# Charge and shape complementarity in a minibinder against UreE

The site addressed here poses a mixed chemical problem: small greasy patches lie among positively charged side chains, so a binder must bury hydrophobic surface while answering that charge. The target is the urease accessory protein UreE from Staphylococcus, which helps deliver nickel to urease. All structures and binding outcomes below are computed, not measured, and may be wrong.

Target sequence: MIVEEIQGNIAHLSPDEKNIHTEKVYLENSDLVKRIQRVTTDHGNEIGIRLKNPIDLQYGDILYKDDDNMIIVDVNSEDLLVIKPRSLKEMGDIAHQLGNRHMPAQFTETEMLVQYDYLVEDLLKDLGIPYSHEARKVNQAFRHIGHSHD

Starting binder sequence: NPNEVDLEQAIDGLVALSDELERMEAEGVPGFHKSADKFYAAAYKVFDKIEANGGTITRAEFEDMAQDIVDQFWN

Co-folded model of the target and the binder:
Amino acid sequence: MIVEEIQGNIAHLSPDEKNIHTEKVYLENSDLVKRIQRVTTDHGNEIGIRLKNPIDLQYGDILYKDDDNMIIVDVNSEDLLVIKPRSLKEMGDIAHQLGNRHMPAQFTETEMLVQYDYLVEDLLKDLGIPYSHEARKVNQAFRHIGHSHD
Amino acid sequence: NPNEVDLEQAIDGLVALSDELERMEAEGVPGFHKSADKFYAAAYKVFDKIEANGGTITRAEFEDMAQDIVDQFWN
Repeated sequence: MIVEEIQGNIAHLSPDEKNIHTEKVYLENSDLVKRIQRVTTDHGNEIGIRLKNPIDLQYGDILYKDDDNMIIVDVNSEDLLVIKPRSLKEMGDIAHQLGNRHMPAQFTETEMLVQYDYLVEDLLKDLGIPYSHEARKVNQAFRHIGHSHD
Repeated sequence: NPNEVDLEQAIDGLVALSDELERMEAEGVPGFHKSADKFYAAAYKVFDKIEANGGTITRAEFEDMAQDIVDQFWN
């Protein structure tokens, strides 16, 4: 089986539409940006991926779906620094410093997420900025600023 | 047929090539500079060639095209 396009995402399916036999492809964050790859489902089925469009994979993407079965993208947990700035100044300080180091970041309403790096942890301690070191599933790829999607 | 490369085999070959290019970049090989954009542009030409040729190309032709991909990343 060769997957050439994403059929949608489970976030847009009703509970009844998701209530079918489901196989998962567990990807590392670095695999989410790969348009050409060989992957294996949690049931041992091998899939070739050759995406025709320059898109990233993300959590919940549907690789295959029929009335009885689907195959979806899942993600392995990542070792993260979860940064919890208390003010605009703290947010500005850490975002500026990490931007200068070309560190990719993601954001929730209250958190800045980066992949674990002990030098970043030391920086956060030196700045006195609240953070935690956590394993989390990250739904989208971390991308460096200025990379072309093609 | 061991002398022919189809889409499945081309995916596997291009994945192996991509892994090798990543390793060379990580090692800091002098004069070597990979580009993801250039890799995918060249890789999709391989797929286009296979499809235009009725679903296969020769292994020699695949290896020549793969070498052309690698050759883009020197200097």

The 75-residue binder has three helices, and the first two make the interface. On helix 1, Leu7, Glu8 and Ile11 meet target Ile2, Val15 covers target Ile36 and Gln37, and Glu8 and Asp12 form salt bridges with target Arg38. On helix 2, Tyr40, Tyr44 and Phe47 cover target Ile36, while Glu51 pairs with target Arg50. Each mutant is built on the current lead, at first this starting design.

## Glu22 to Trp

This change sits late in helix 1, and its predicted effect on binding is strongly unfavorable. The current lead stays. Glu22 only grazes target Lys34, and Trp22 has no reliable modeled position, so the contacts do not explain the result. Trp does remove a negative charge near a lysine, which may matter.

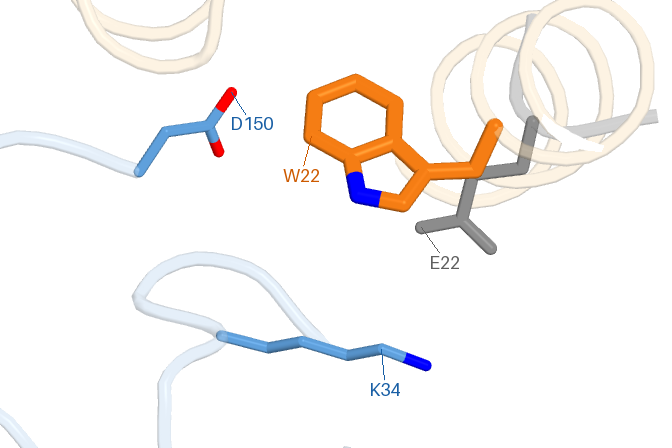
Close-up of Glu22 to Trp, with the old side chain gray, the new one orange, and target Lys34 and Asp150 blue. These views use one predicted model apiece and draw its polar contacts as dashes; a bond that most other predictions lack is treated as absent in the text.

## Glu8 to Tyr with Ala43 to Asp

The modeled complex suggests that this pair, on helices 1 and 2, greatly loosens binding; the current lead stays. Glu8 pairs with target Arg38, packs against target Ile2 and hydrogen-bonds to the backbone of target Met1. Ala43 lightly touches target Ile36. Neither new side chain is placed with confidence. Losing the charge at position 8 may contribute, but the two changes are not separated.

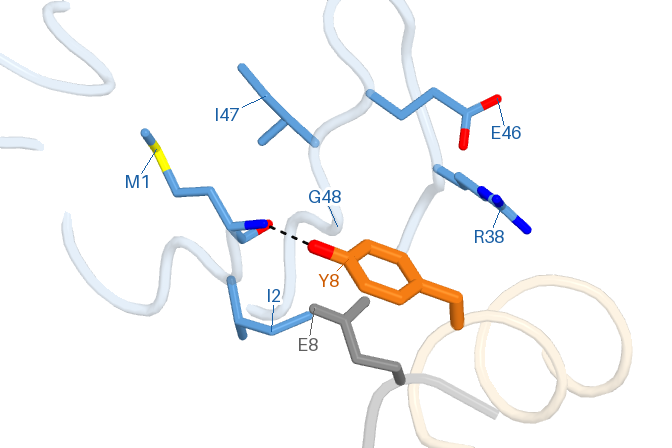
Close-up of Glu8 to Tyr, with target Met1, Ile2, Arg38, Glu46, Ile47 and Gly48.

## Glu51 to Phe

With this change on helix 2, predicted binding is likely much worse than that of the current lead, which stays. Glu51 has a salt bridge with target Arg50, though it also lies near the like charge of target Glu4. In the model, the binder shifts to a different pose, where Phe51 packs against target Leu98, Ala105, Phe107 and Ile145. A greasy ring probably favors that hydrophobic surface over the charged one.

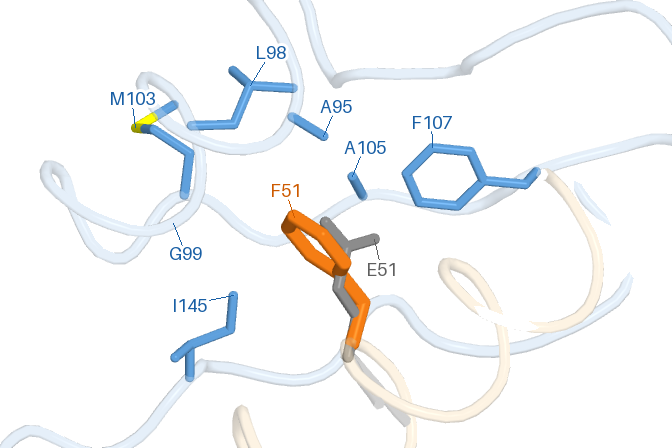
Close-up of Glu51 to Phe, the old binder laid onto the new pose, with target Ala95, Leu98, Gly99, Met103, Ala105, Phe107 and Ile145.

## Glu8 to Arg

The predicted verdict for this single change on helix 1 is strongly destabilizing for binding, and the current lead stays. Glu8 anchors target Arg38 and the backbone of target Met1. Arg8 has no dependable placement, but reversing the charge beside an arginine plausibly replaces attraction with repulsion.

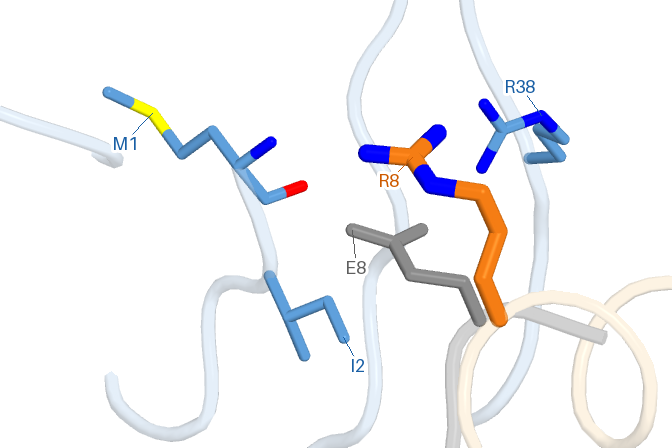
Close-up of Glu8 to Arg, with target Met1, Ile2 and Arg38.

## Ser18 to Gln with Ala66 to Leu

This pair, on helices 1 and 3, is predicted to enhance binding, and it becomes the current lead. Ser18 has no steady target contact; Gln18 lightly touches target Lys34 and Ile36. Position 66 stays out of contact. Meanwhile Glu22 gains a salt bridge with target Lys34, and Ile11 loses its packing on target Gly48. The new charge pair may help, but the gain cannot be assigned to either change.

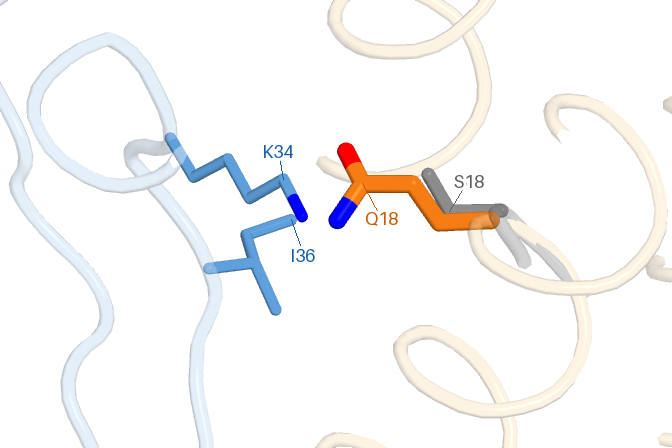
Close-up of Ser18 to Gln, with target Lys34 and Ile36.

## Leu7 to Arg with Tyr44 to Phe

The modeled complex suggests that this pair, on helices 1 and 2, loosens binding; the current lead stays. Arg7 packs on target Ile2 and pairs with target Glu4, but lies near target Arg50. Phe44 keeps Tyr44's packing on target Ile36, Arg50 and Leu51, yet loses the hydrogen bond to the backbone of Leu51. The binder's Glu51 also loses its salt bridge with target Arg50. Like charges near Arg50 may be costly, though the changes are not separated.

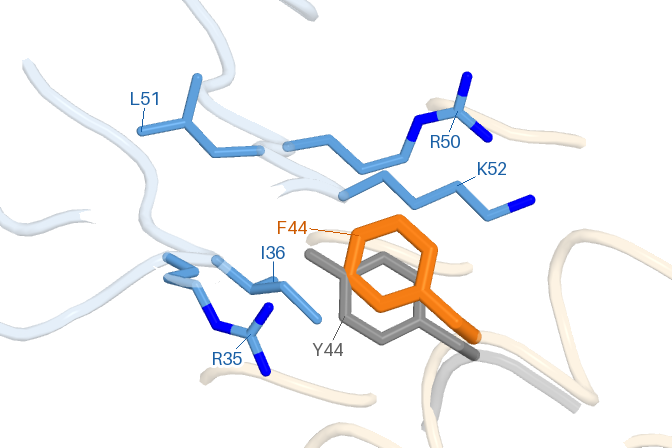
Close-up of Tyr44 to Phe, with target Arg35, Ile36, Arg50, Leu51 and Lys52.

## Tyr40 to Gln with Tyr44 to Met

For this helix 2 pair, predicted binding is likely much worse than that of the current lead, which stays. Gln40 still hydrogen-bonds to the backbone of target Arg35, and now to that of Ile36, but no longer packs on Ile36. Met44 packs on target Arg35, Ile36 and Arg50 but loses the hydrogen bond to the backbone of Leu51. Losing two aromatic rings may outweigh the added polar contact.

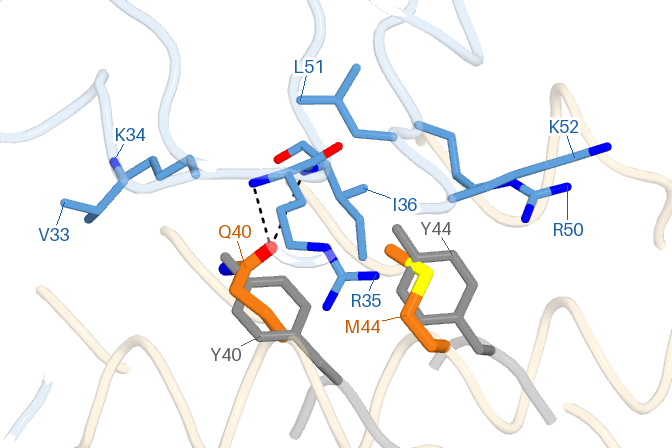
Close-up of Tyr40 to Gln and Tyr44 to Met, with target Val33, Lys34, Arg35, Ile36, Arg50, Leu51 and Lys52.

## Leu14 to Trp with Glu22 to Gly

The predicted verdict for this helix 1 pair is strongly destabilizing, and the current lead stays. Trp14 touches target Ile36 as lightly as Leu14 does, despite its size. Gly22 gives up the salt bridge with target Lys34, and Tyr44 stops packing on Ile36. The lost charge pair is a plausible cause, but not an isolated one.

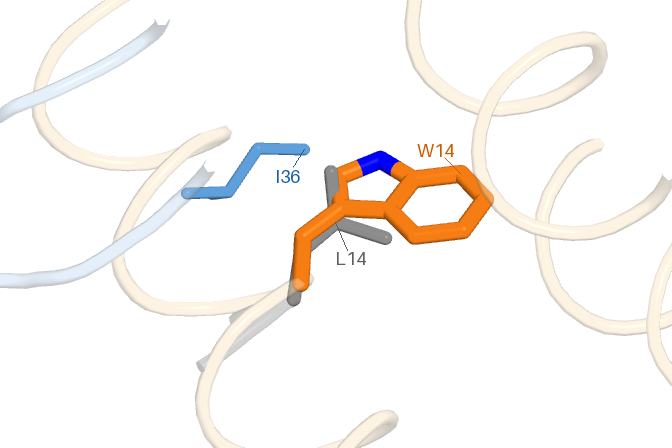
Close-up of Leu14 to Trp, with target Ile36.

## Phe47 to Tyr

This single change on helix 2 is predicted to reduce binding greatly, so the current lead stays. Phe47 packs on target Ile36 and Arg50. Tyr47 keeps the ring and adds a hydroxyl, but its modeled position is unreliable. The extra polar group may suit this contact poorly; the contacts themselves do not settle it.

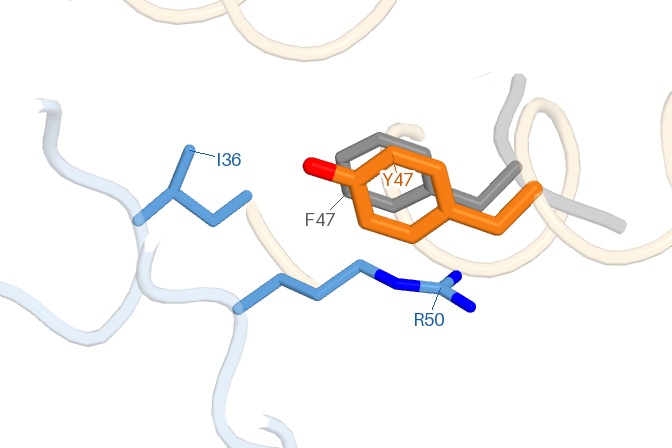
Close-up of Phe47 to Tyr, with target Ile36 and Arg50.

## Tyr44 to Asp

The predicted effect of this helix 2 change is favorable, and the mutant becomes the current lead. Tyr44's packing and its hydrogen bond to the backbone of target Leu51 give way to salt bridges between Asp44 and target Arg35 and Arg50. Ile11 also gains packing on target Gly48 and Arg50, and Leu14 on Ile36. A negative charge probably suits the two arginines better than a neutral ring.

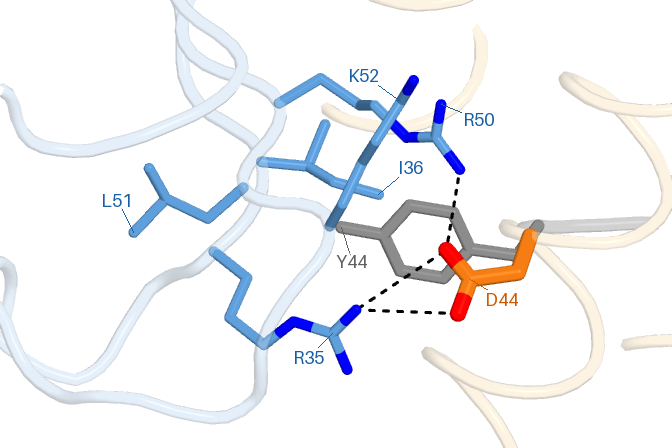
Close-up of Tyr44 to Asp, with target Arg35, Ile36, Arg50, Leu51 and Lys52.

## Asp12 to Ile with Ser35 to Tyr

With this pair, on helix 1 and the following loop, predicted binding is likely much worse than that of the current lead, which stays. Ile12 packs on target Arg38 but cannot replace Asp12's salt bridge. Glu8 loses its hydrogen bond to the backbone of target Met1 and its own backbone's hydrogen bond to Arg38. Tyr35 gives up a faint contact with target Asp150. The missing charge at position 12 is the likelier problem, though not proven.

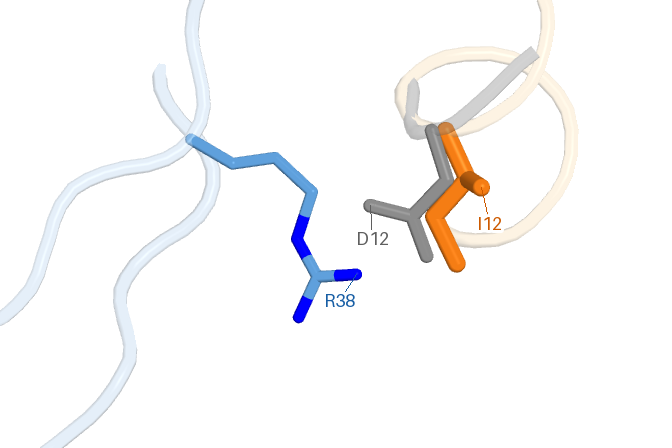
Close-up of Asp12 to Ile, with target Arg38.

## Lys34 to Phe with Ala36 to Ser

The predicted verdict for this pair, in the loop and at the start of helix 2, is neutral for binding, and the current lead stays. Position 34 touches nothing steadily in either form. Ser36 loses Ala36's packing and backbone hydrogen bond to target Asp150. Tyr40 gains packing on target Lys34, while Gln18 loses a hydrogen bond to the backbone of Ile36. These gains and losses may simply offset.

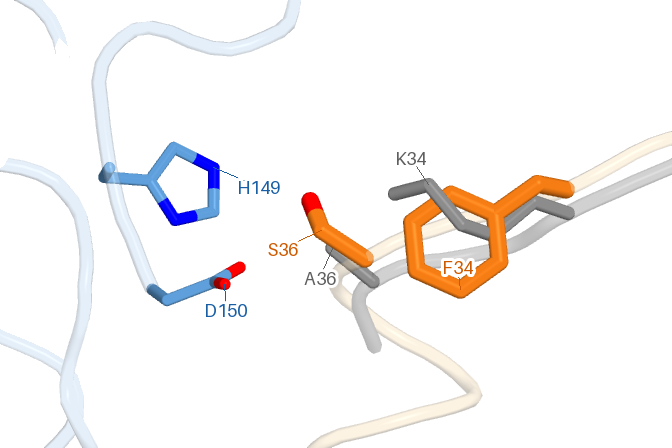
Close-up of Lys34 to Phe and Ala36 to Ser, with target His149 and Asp150.

## Glu8 to Lys with Ser35 to Ala

This pair, on helix 1 and in the loop, is predicted to reduce binding greatly; the current lead stays. Lys8 loses all of Glu8's contacts and sits near the like charge of target Arg38. Ala35 packs on target Asp150, and Ala36 forms a backbone hydrogen bond with it. Charge repulsion at position 8 probably outweighs these gains, in line with the single change to Arg.

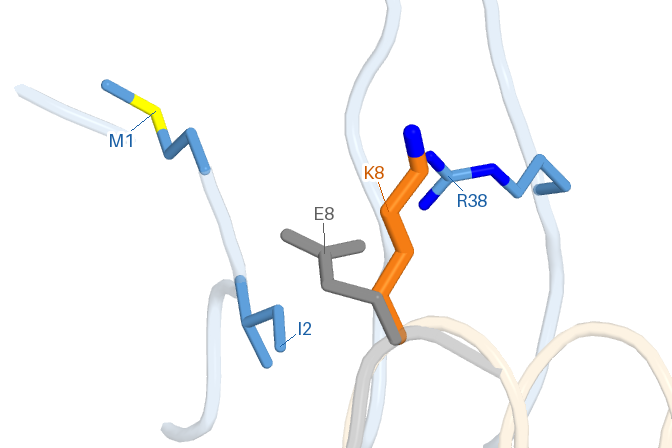
Close-up of Glu8 to Lys, with target Met1, Ile2 and Arg38.

## Leu14 to Lys

The predicted effect of this single helix 1 change is strongly unfavorable, and the current lead stays. Leu14 packs on target Ile36; Lys14 only skims it. Val15 also leaves Ile36, and Gln18 and Tyr40 lose hydrogen bonds to the target backbone. Asp48 gains a salt bridge with target Arg50. A charged chain is probably a poor partner for Ile36.

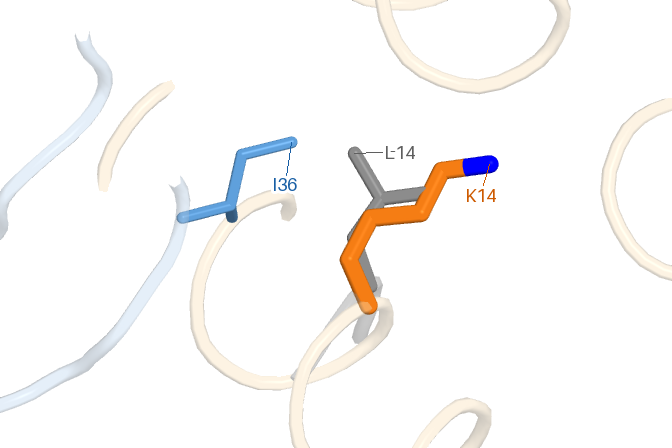
Close-up of Leu14 to Lys, with target Ile36.

## Leu7 to Ser with Lys34 to Phe

The modeled complex suggests that this pair, on helix 1 and in the loop, tightens binding, and it becomes the current lead. Ser7 merely touches target Ile2, where Leu7 packs, and Phe34 has no steady contact. Ile11 gains packing on target Ile36 and Tyr40 on Lys34, but Gln18 loses its hydrogen bond to the backbone of Ile36 and Phe47 its packing there. Glu51 moves away from the like charge of target Glu4, which may help. The contacts do not clearly explain the gain or divide it between the changes.

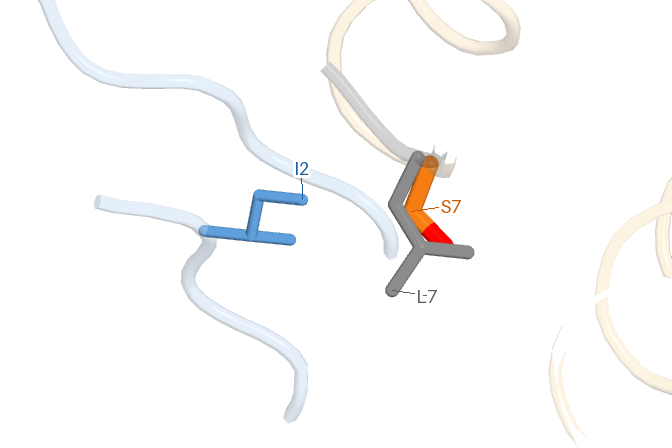
Close-up of Leu7 to Ser, with target Ile2.

## Ile11 to Glu with Leu14 to Gln

The predicted verdict for this helix 1 pair is strongly destabilizing, and the current lead stays. Ile11 packs on target Ile2, Ile36, Gly48 and Arg50, and Leu14 on Ile36. Neither replacement has a trustworthy position. Polar side chains probably fit this greasy contact badly, but the pair hides each one's share.

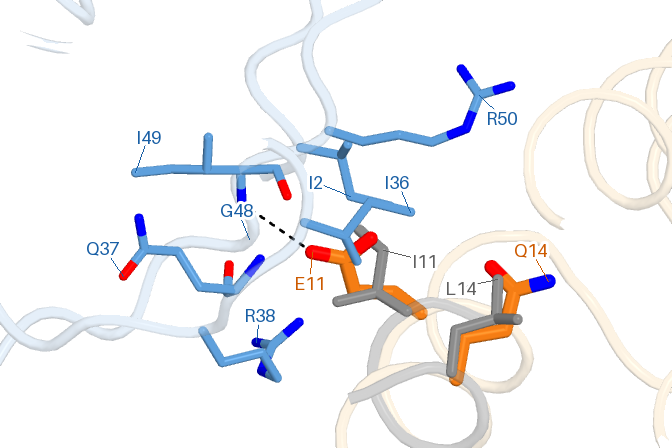
Close-up of Ile11 to Glu and Leu14 to Gln, with target Ile2, Ile36, Gln37, Arg38, Gly48, Ile49 and Arg50.

## Ile11 to Met with Val15 to Asp

This helix 1 pair is predicted to reduce binding greatly, so the current lead stays. Met11 keeps target Ile2, Gly48 and Arg50 and adds Ile49, but leaves Ile36. Asp15 hydrogen-bonds to the backbone of target Arg38 and also leaves Ile36, as does Leu14. Asp19 gains a salt bridge with target Lys34. The lost hydrophobic cover on Ile36 probably matters more.

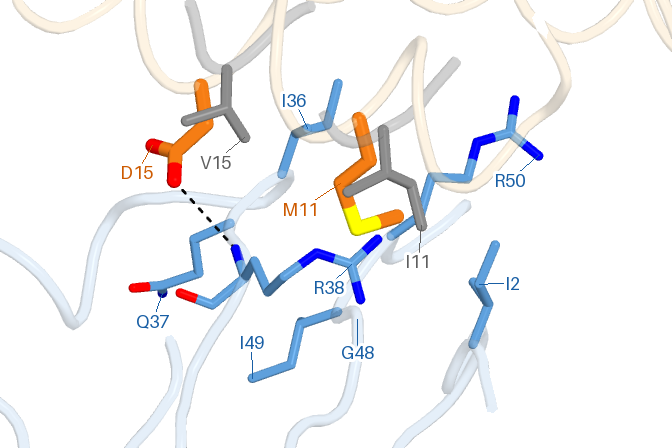
Close-up of Ile11 to Met and Val15 to Asp, with target Ile2, Ile36, Gln37, Arg38, Gly48, Ile49 and Arg50.

## Asp12 to Glu with Asp44 to Asn

The predicted effect of this pair, on helices 1 and 2, is strongly unfavorable, and the current lead stays. Glu12 keeps the charge but only packs on target Arg38, without the salt bridge. Asn44 swaps its salt bridges with target Arg35 and Arg50 for packing on Lys52 and a hydrogen bond to its backbone. Asp37 picks up a salt bridge with Arg35, but Ile11 leaves Ile36. Neutral Asn probably answers the arginines less well; the share of each change is unknown.

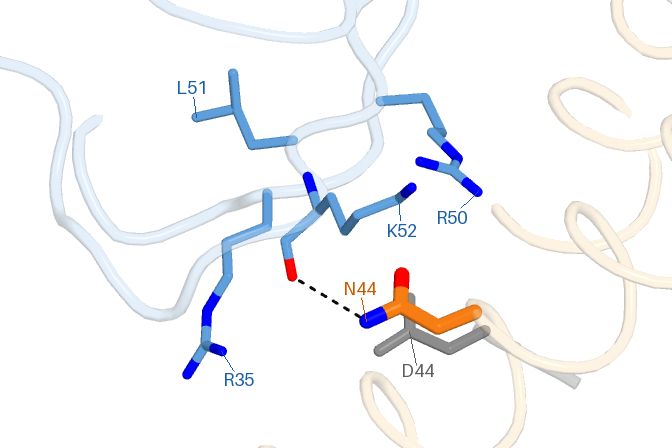
Close-up of Asp44 to Asn, with target Arg35, Arg50, Leu51 and Lys52.

## Asp44 to Phe

The modeled complex suggests that this single change on helix 2 greatly loosens binding; the current lead stays. Phe44 packs on target Ile36, Arg50, Leu51 and Lys52 but loses both of Asp44's salt bridges. Ser7 and Glu51 gain polar contacts with Arg50, while Ile11 and Leu14 leave Ile36. An uncharged ring probably cannot make up for the lost charge pairing.

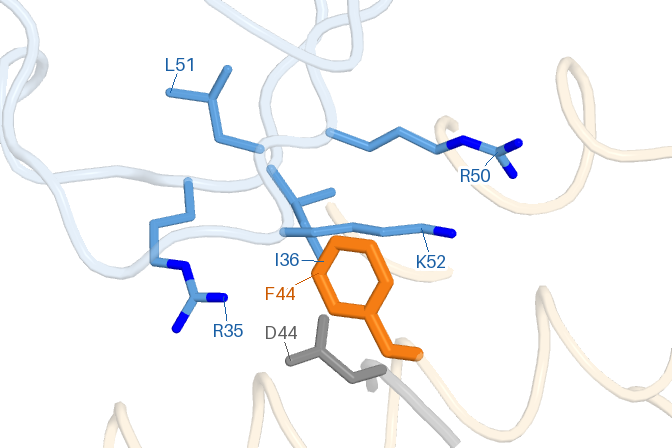
Close-up of Asp44 to Phe, with target Arg35, Ile36, Arg50, Leu51 and Lys52.

## The overall best design

The best design is the mutant carrying Leu7 to Ser and Lys34 to Phe on top of Ser18 to Gln, Ala66 to Leu and Tyr44 to Asp. Its predicted binding is far better than that of the starting design.

Final binder sequence: NPNEVDSEQAIDGLVALQDELERMEAEGVPGFHFSADKFYAAADKVFDKIEANGGTITRAEFEDMLQDIVDQFWN

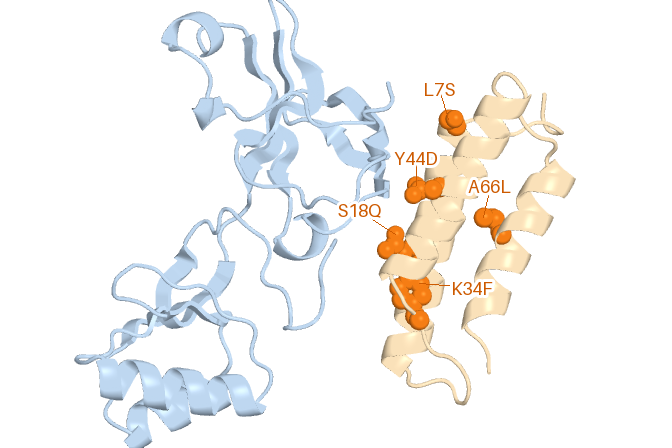
The whole final complex, with the target pale blue, the binder pale orange and the side chains that differ from the start as orange spheres.

## What this site wants from a binder

The predictions favor negative charge facing the target's arginines. Glu8 is the firmest case: Arg alone, and Tyr or Lys in pairs, all fare far worse. Asp44 is predicted to beat Tyr and Phe in single changes, and Asn does poorly in a pair. Asp12 also looks worth keeping, though both of its replacements come with a second change. Glu22 seems useful near target Lys34, but its contacts are less certain.

Between these charges, the predictions favor compact hydrophobic side chains over target Ile36. Leu14 should not become Lys, and Gln or Trp there also fails in pairs. Ile11 and Val15 appear to serve the same patch, on paired evidence only. On helix 2, Phe47 is preferred to Tyr, and Tyr40 combines ring packing with a hydrogen bond to the backbone of Arg35; its one replacement is also paired.

What to avoid is positive charge near target Arg38, polar groups over Ile36, and a greasy ring at position 51, which goes with a different pose. Away from the main contacts, positions 7, 18, 34 and 66 accept the changes in the final design, but which of them help remains open.